The starting design is a 115-residue nanobody set against a DUF3617 family protein from Rhodobacterales.

Target sequence: MRRTMSCLLMCLLASPAFAGPFDGRWELDPASCGAVYSEARVAIADDRIGFVESACRLTNPTAIRGMDSAVLYDMECSGEGMMECSGEGMTWSERILLARDGEAGLLIYSRGFASRRQRCPES

Starting nanobody: QLQLVESGGGLVQAGGSMRLSCAASRNIIGSNVGWHRQAPGKQRELVAKIFYDQTKYADSVKGRFTISRDNTKNTVYLQMNSLKVEDTAVYYCAAELHILGEIYWGQGTQVTVSS

In silico complex, binder last:
Amino acid sequence: MRRTMSCLLMCLLASPAFAGPFDGRWELDPASCGAVYSEARVAIADDRIGFVESACRLTNPTAIRGMDSAVLYDMECSGEGMMECSGEGMTWSERILLARDGEAGLLIYSRGFASRRQRCPES
Amino acid sequence: QLQLVESGGGLVQAGGSMRLSCAASRNIIGSNVGWHRQAPGKQRELVAKIFYDQTKYADSVKGRFTISRDNTKNTVYLQMNSLKVEDTAVYYCAAELHILGEIYWGQGTQVTVSS
């Protein structure tokens, strides 16, 4: 059952016909899936990826030979990060590798750091 | 996944200068790196942070402290000039890696400013 919603006006702008391979709400600890705030949350919809206090656009998808579940992207971001909420936002660019690890897993790699997230149930 | 080690703290007279170093075990370019401090009986507070070429300072240290980075050494510095007794605190280095969803903290270095 697909849900409808009002912040959903943003979500309704996203096509419900087909989700991208990394679309979802992803958490480090599945117990956090219902929390209002989670430091490790990653939300992906189409070409947008969101972290706890930053938002990014994914561009220039690049397939990797022999890694059908992985795509390398350029990532253009803005936000403040977790250490302080006051002050101006910042912008930056980096590259990110996203890969599926089965139905429930998302692997994230950038700048020598890797992390795994688990898919949250649809709400 | 990341270790941070502070050094350079110690005893200094008011009006003096001191430089703290935060050595990272891995490349921290593209990380939001900050110095925090905690004085006895007070909450930990941000002192300065650096992200790429962007810096921010607490009002209490503007004009006296300078944060900088040497990417070839994976090290962030805090140059502290015109030190005051109220700058006495344990100083902590912190780095935020947003893809990990965590802030990594060092163990801290004591700075004591005597009058």

Numbering runs sequentially along each chain, without an antibody scheme. In CDR3, binder H98 and I99 lie against the target's strands, together reaching its F51, W92, E94, I108, S110 and F113. In CDR2, binder F51 and Y52 cover target W92. In CDR1, R26 rests on target F113, and N32 meets M83 in a methionine-rich target loop.

All structures and binding outcomes here are computed, and none has been measured. Each step is compared with the baseline, the best design so far.

## Step 1

What is your call on Y52->S/L97->D/G101->P: keep, cut or indifferent?

Result: Cut; predicted binding worsens. The variant cannot be placed reliably. In the baseline, Y52 touches target W92 and R111, and L97 touches target F113. Small serine and charged aspartate probably cover those aromatic rings poorly, while proline may constrain CDR3.

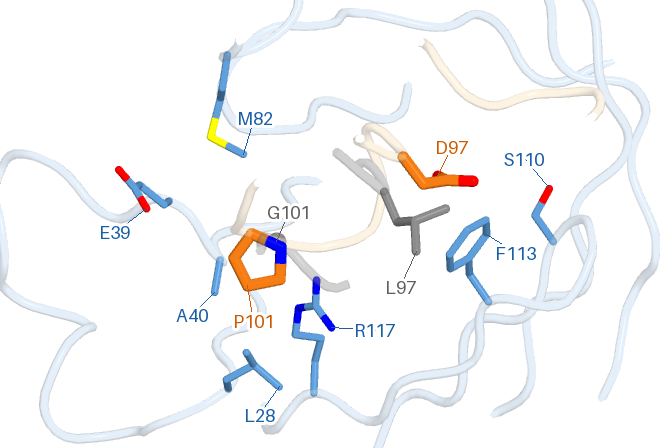
G101->P/L97->D near target E39, F113 and R117, with old side chains gray, new ones orange and target residues blue. The close-ups each come from a single predicted structure, whose polar contacts are dashed; only those that persist from model to model count as bonds in the text.

## Step 2

Is N32->W/Y52->D/E96->Y/H98->I a stronger binder than the baseline?

Result: Yes, it is predicted to be stronger. W32 spreads across target E80, G81, M82, M90 and W92, and D52 forms a salt bridge with target R111. Y96 reaches target V52 and the E39 backbone. I98 gives up histidine's hydrogen bond to target E94, but its backbone bonds to target R117. Added hydrophobic burial may help, though no mutation is isolated. All four carry forward.

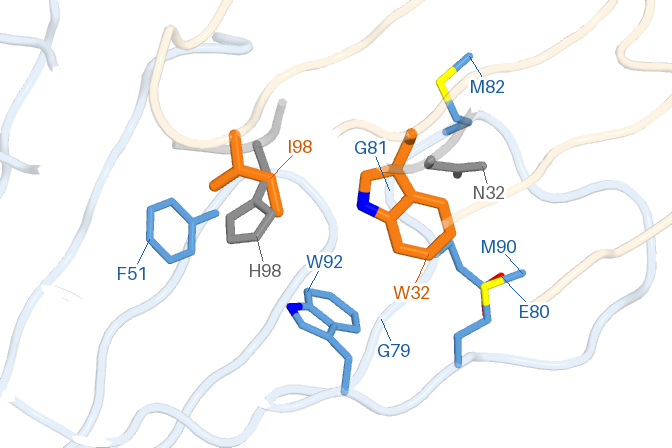
N32->W/H98->I near target F51, M82, M90 and W92.

## Step 3

For binding, is S31->F/W32->N/D52->Y an upgrade or a downgrade?

Result: A predicted upgrade. The pose shifts, and F31 meets target F113, where serine had no steady partner. N32 hydrogen-bonds to the target's G81 backbone, and Y52 trades the salt bridge for target M90 and W92. Two of these mutations restore starting residues, so a successful group need not be ideal in every member. The new baseline is the start plus F31, Y96 and I98.

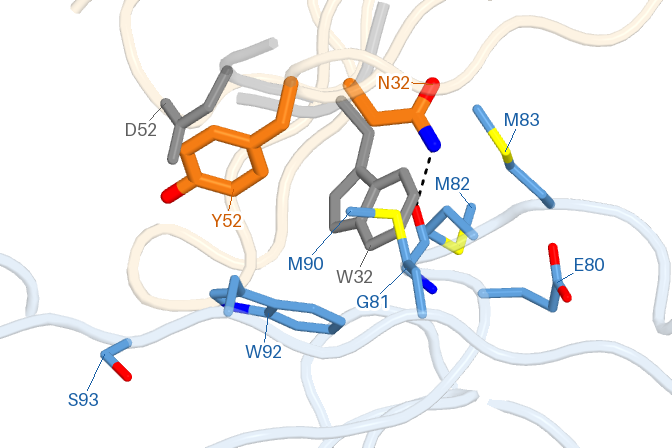
W32->N/D52->Y near target G81, M90 and W92.

## Step 4

What is the binding outcome of R26->Q/K49->R/Y52->F?

Result: A large predicted reduction. Q26 stays on target F113 but loses the hydrogen bond to the G112 backbone. R49 leaves target M82 and M83 for M90, while F52 still covers target W92. These mutations look mild, yet the lost bonds to the target backbone may be costly.

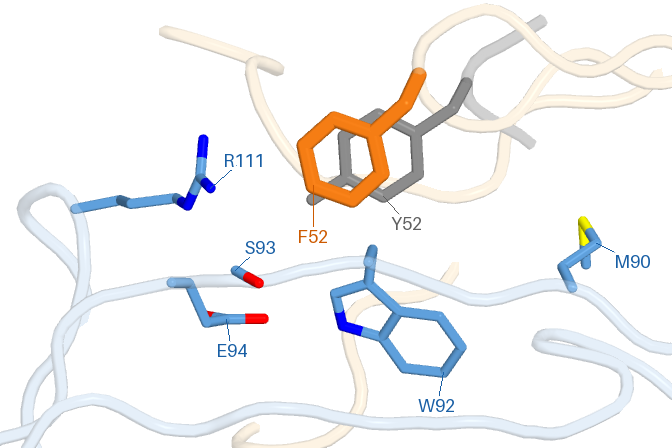
Y52->F near target M90, W92 and R111.

## Step 5

Is binding lower or higher after G30->W/K49->Y/I98->L/E102->W?

Result: Far lower, by prediction. No dependable pose emerges, so contacts cannot identify the cause. Two added tryptophans may crowd the interface, and tyrosine may miss K49's bond to the target's M82 backbone.

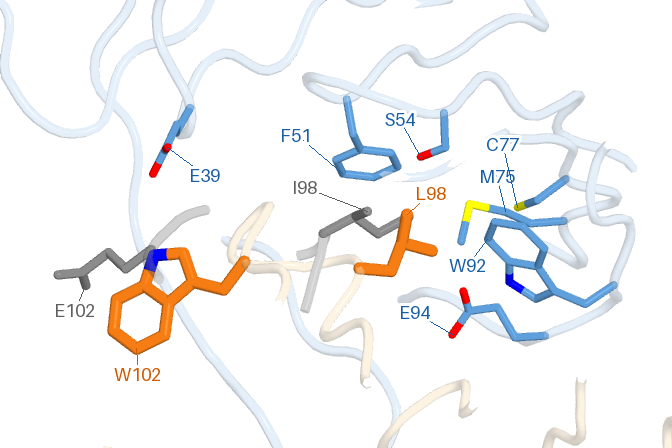
I98->L/E102->W near target E39, F51 and W92.

## Step 6

Would you keep or cut N27->Q/I98->W?

Result: Keep; computed binding improves. Where isoleucine rested on target F51, W98 fills a hydrophobic pocket of target V42, I49, F51, M75, I96 and I108, and hydrogen-bonds to target E94. A broad ring with one NH donor seems well matched to a greasy cavity with a polar edge. The longer Q27 also reaches target F113 and the R111 backbone, so credit cannot be divided. Both join the baseline.

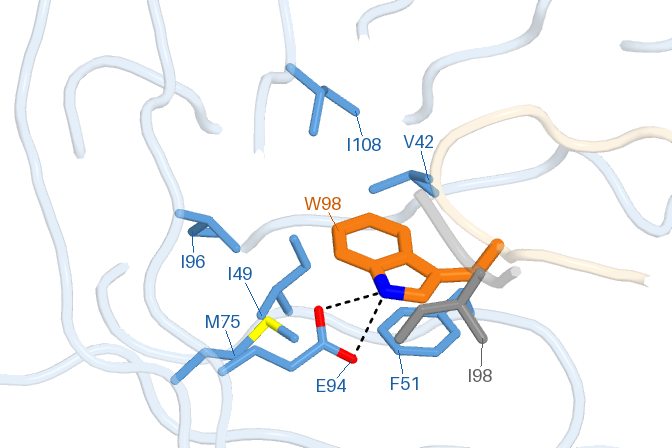
I98->W among target V42, I49, F51, M75, E94, I96 and I108.

## Step 7

Does N32->L/F51->K/W98->K/I99->Y bind more strongly than the baseline?

Result: No, it is modelled as much weaker. In a shifted pose, both new lysines form salt bridges with target E94, and Y99 reaches part of the pocket that tryptophan filled. L32 loses the bonds to the target's G81 and M82 backbone. Charge pairing apparently fails to make up for these losses.

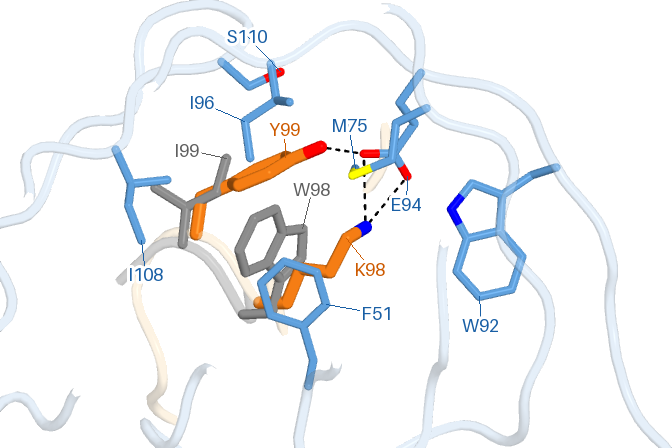
I99->Y/W98->K near target F51, M75 and E94.

## Step 8

Is I99->F/G101->A an upgrade or a downgrade?

Result: A steep downgrade in predicted binding. F99 adds contact with target F51 but loses its backbone bond to target S115, and A101 touches target A40. Binder N32 also loses its bonds to the target loop. The extra bulk may disturb how the nanobody sits.

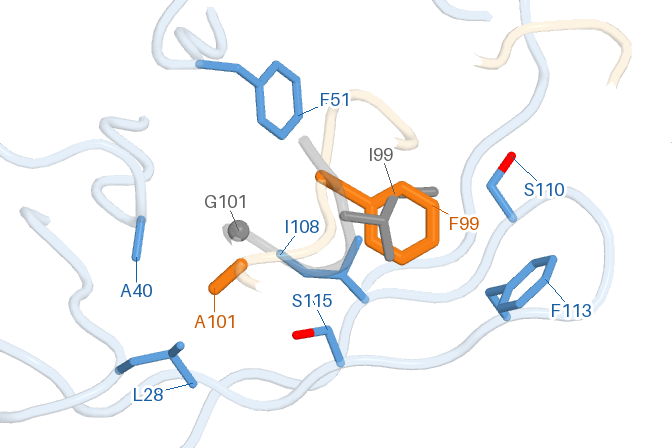
I99->F/G101->A near target A40, F51, I108 and S115.

## Step 9

What does K49->L/K56->M/Y96->H/L97->Y do to binding?

Result: Predicted binding drops sharply. L49 and M56 still touch target M83, but lose the lysines' hydrogen bonds to that loop's backbone and K49's salt bridge with target E84. H96 lets go of target E39 and V52. Y97 gains bonds to target S110, apparently too little to compensate.

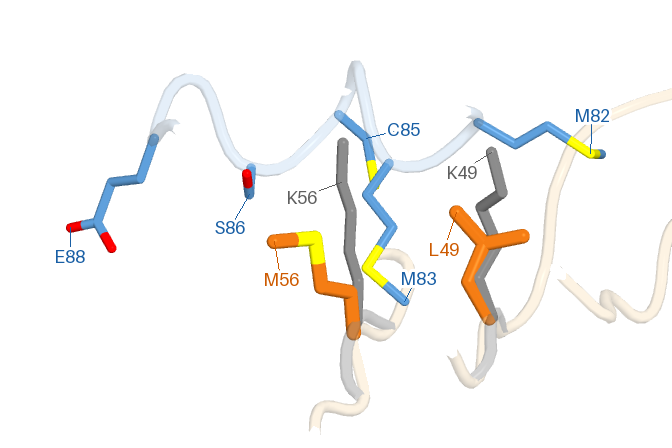
K56->M/K49->L near target M82, M83 and S86, with the old binder laid onto the new pose.

## Step 10

Does Q27->N/F51->L/W98->H/I99->S lower or raise binding?

Result: It greatly lowers expected binding. All four side chains shrink, and the pose moves. N27 loses the bond to target R111, L51 retains just target W92, and S99 gives up target I108, F113 and A114. H98 still bonds to target E94 but fills less of the pocket, suggesting that hydrogen bonds need hydrophobic packing around them.

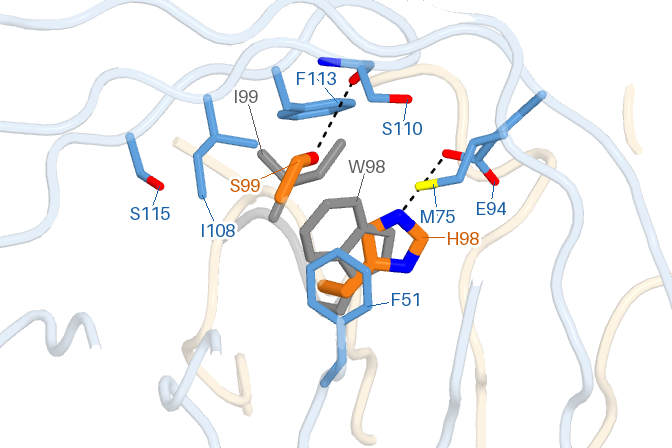
W98->H/I99->S near target F51, E94, I108 and S110.

## Step 11

What is your call on F51->L/W98->H by themselves?

Result: Cut; modelled binding is far worse. L51 holds target M90 and W92 but loses G81 and M83. H98 keeps the bond to target E94 while losing V42, I49, I96 and I108. Shrinking these two aromatics is thus enough for a large predicted loss, even with binder Q27 and I99 intact.

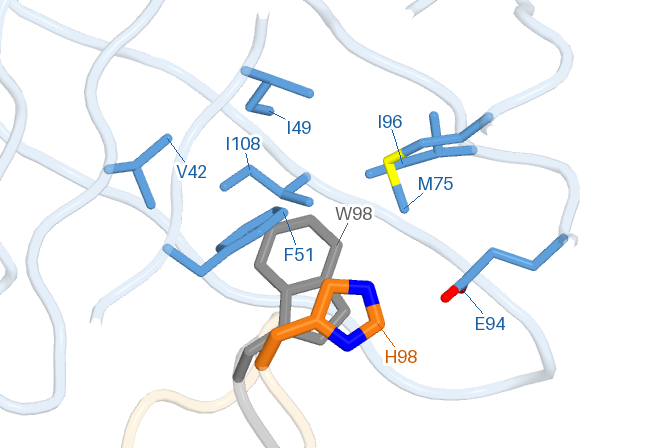
W98->H among target V42, I49, F51, E94 and I108.

## Step 12

Is I50->Y/I99->H a stronger binder than the baseline?

Result: No, it is predicted to be far weaker. Its placement is uncertain, so any explanation is tentative. I50 only grazes target M83 in the baseline, whereas I99 nestles against target I108 and F113, a surface that may suit polar histidine poorly.

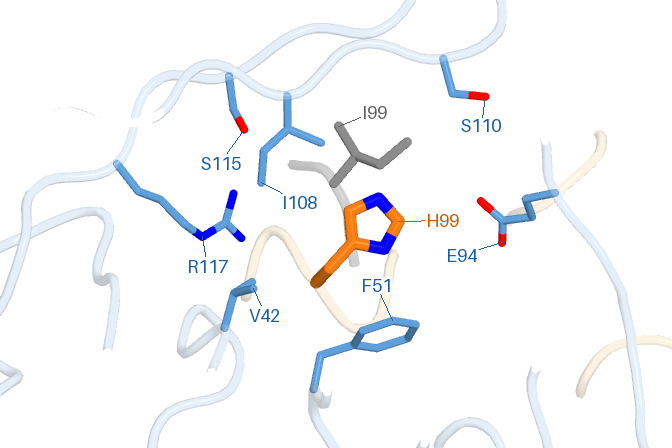
I99->H near target I108, S110 and S115, with the variant laid onto the earlier design's pose.

## Step 13

Does F51->Y/L100->D upgrade or downgrade binding?

Result: A large computed downgrade. There is no trustworthy pose to inspect. Tyrosine adds a hydroxyl to a ring that sat among target M83, M90 and W92, and aspartate puts charge where leucine met target F113. Either polar group could be costly to bury.

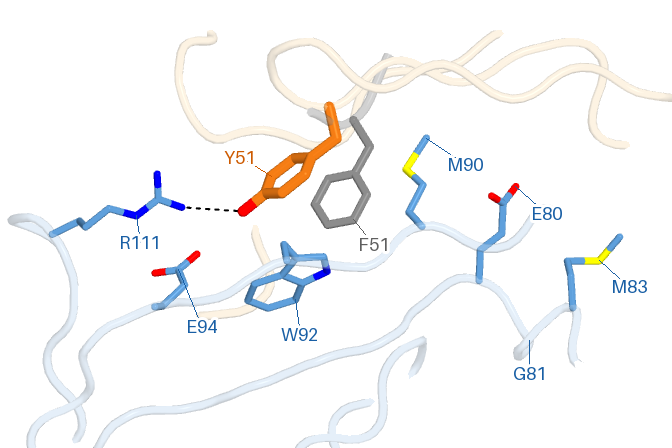
F51->Y near target G81, M83, M90 and W92.

## Step 14

What happens to binding with T55->L/L100->N?

Result: A large predicted reduction. Again the pose is unresolved. T55 scarcely reaches target M83 in the baseline, so losing L100's contact with target F113 is a plausible cause shared with the previous step, although neither step isolates it.

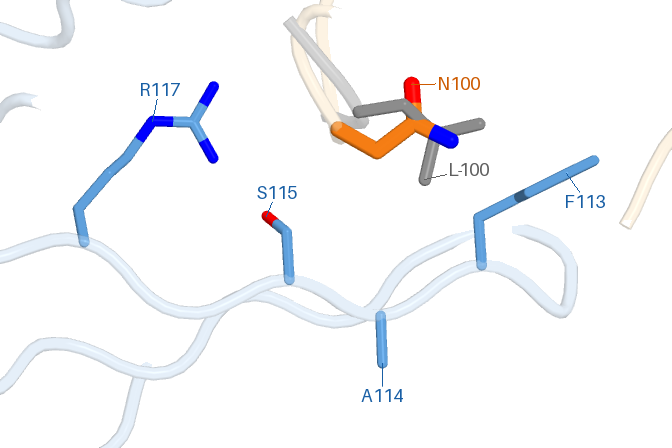
L100->N near target F113, A114, S115 and R117.

## Step 15

Is binding lower or higher after K56->N/W98->F/G101->Y?

Result: Predicted binding is much lower. The nanobody shifts, and N56 releases target M83 and E84. F98 keeps target F51 but leaves most of the pocket and has no donor for target E94. Y101's new contacts with target L28, E39 and A40 seem unable to offset this.

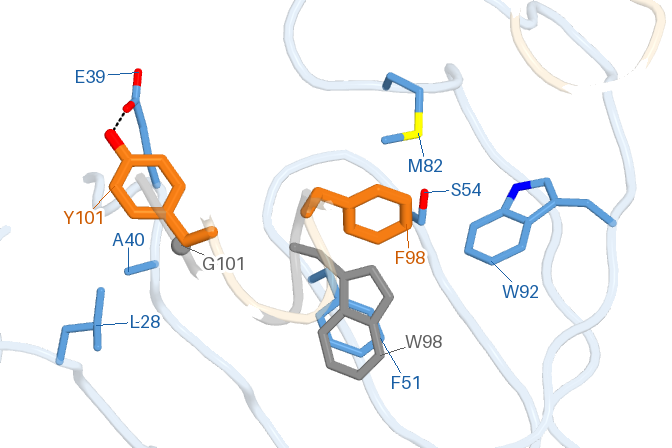
W98->F/G101->Y near target L28, E39, F51 and W92.

## Step 16

Keep, cut or indifferent: Q27->N/W98->Y?

Result: Cut; expected binding worsens. Y98 preserves the bond to target E94 and touches target F51 and M75, but misses the pocket's valine and isoleucines. N27 loses the bond to target R111. Tyrosine may be a partial substitute for tryptophan, though the second mutation clouds the comparison.

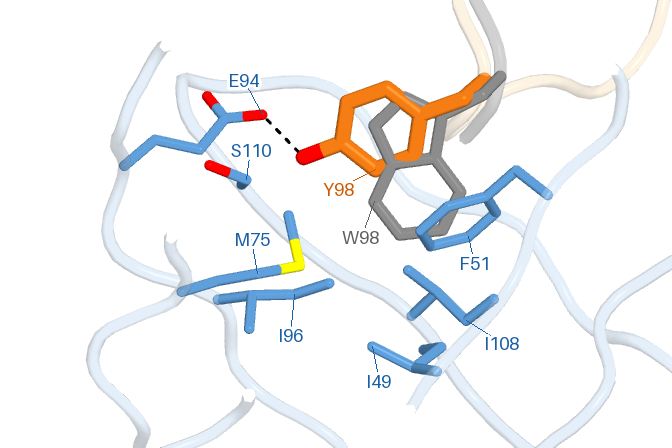
W98->Y near target F51, M75, E94 and I108.

## Step 17

Does K49->T/I99->L make a stronger binder than the baseline?

Result: No, a weaker one by prediction. L99 preserves isoleucine's contacts and adds target Y109. The short T49 loses hold of target M82, M83 and E84, and binder N32 also releases that loop, making the loosened loop the likelier explanation.

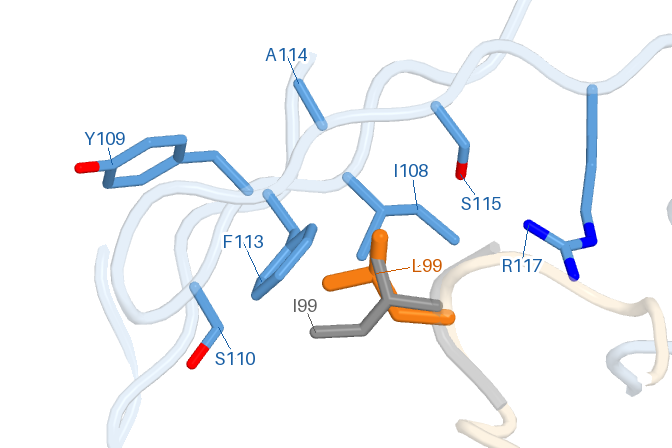
I99->L near target I108, Y109, S110 and F113.

## The best design overall

The step 6 design ranks highest, with predicted binding far better than the start and a confidently modelled interface. It carries N27->Q/S31->F/E96->Y/H98->W.

Final sequence: QLQLVESGGGLVQAGGSMRLSCAASRQIIGFNVGWHRQAPGKQRELVAKIFYDQTKYADSVKGRFTISRDNTKNTVYLQMNSLKVEDTAVYYCAAYLWILGEIYWGQGTQVTVSS

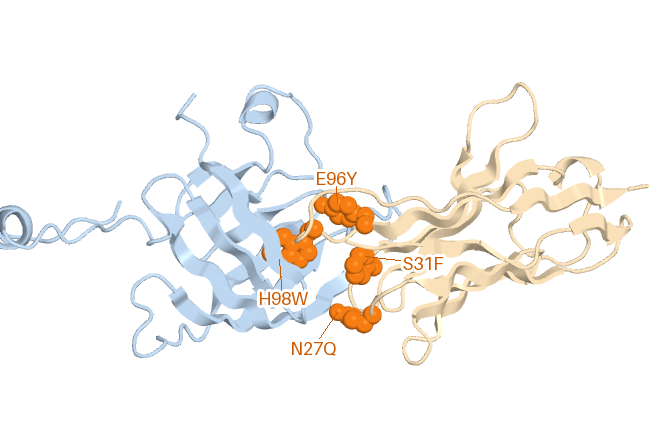
The whole final complex, with the target pale blue, the binder pale orange and side chains that differ from the start as orange spheres.

What does this target want from a binder? At the center, the predictions favor tryptophan at binder position 98, filling the hydrophobic pocket while bonding to target E94. Beside it, they favor a branched aliphatic residue at 99, whose backbone bonds to target S115 and R117.

Around that core, they favor aromatics at binder 51 and 52 over target M90 and W92, tyrosine at 96 toward target E39 and V52, and hydrophobic residues at 31, 97 and 100 around target F113. Hydrogen-bond donors secure the target's loops: binder R26 and Q27 bond to the backbone of target G112 and R111, while binder N32, K49 and K56 hold the stretch from target G81 to E84.

The predictions disfavor smaller or charged residues at binder 51 and 98, aromatic or polar ones at 99, polar ones at 100, and replacing the lysines at 49 and 56. Because the mutations come in groups, each of these preferences remains an inference.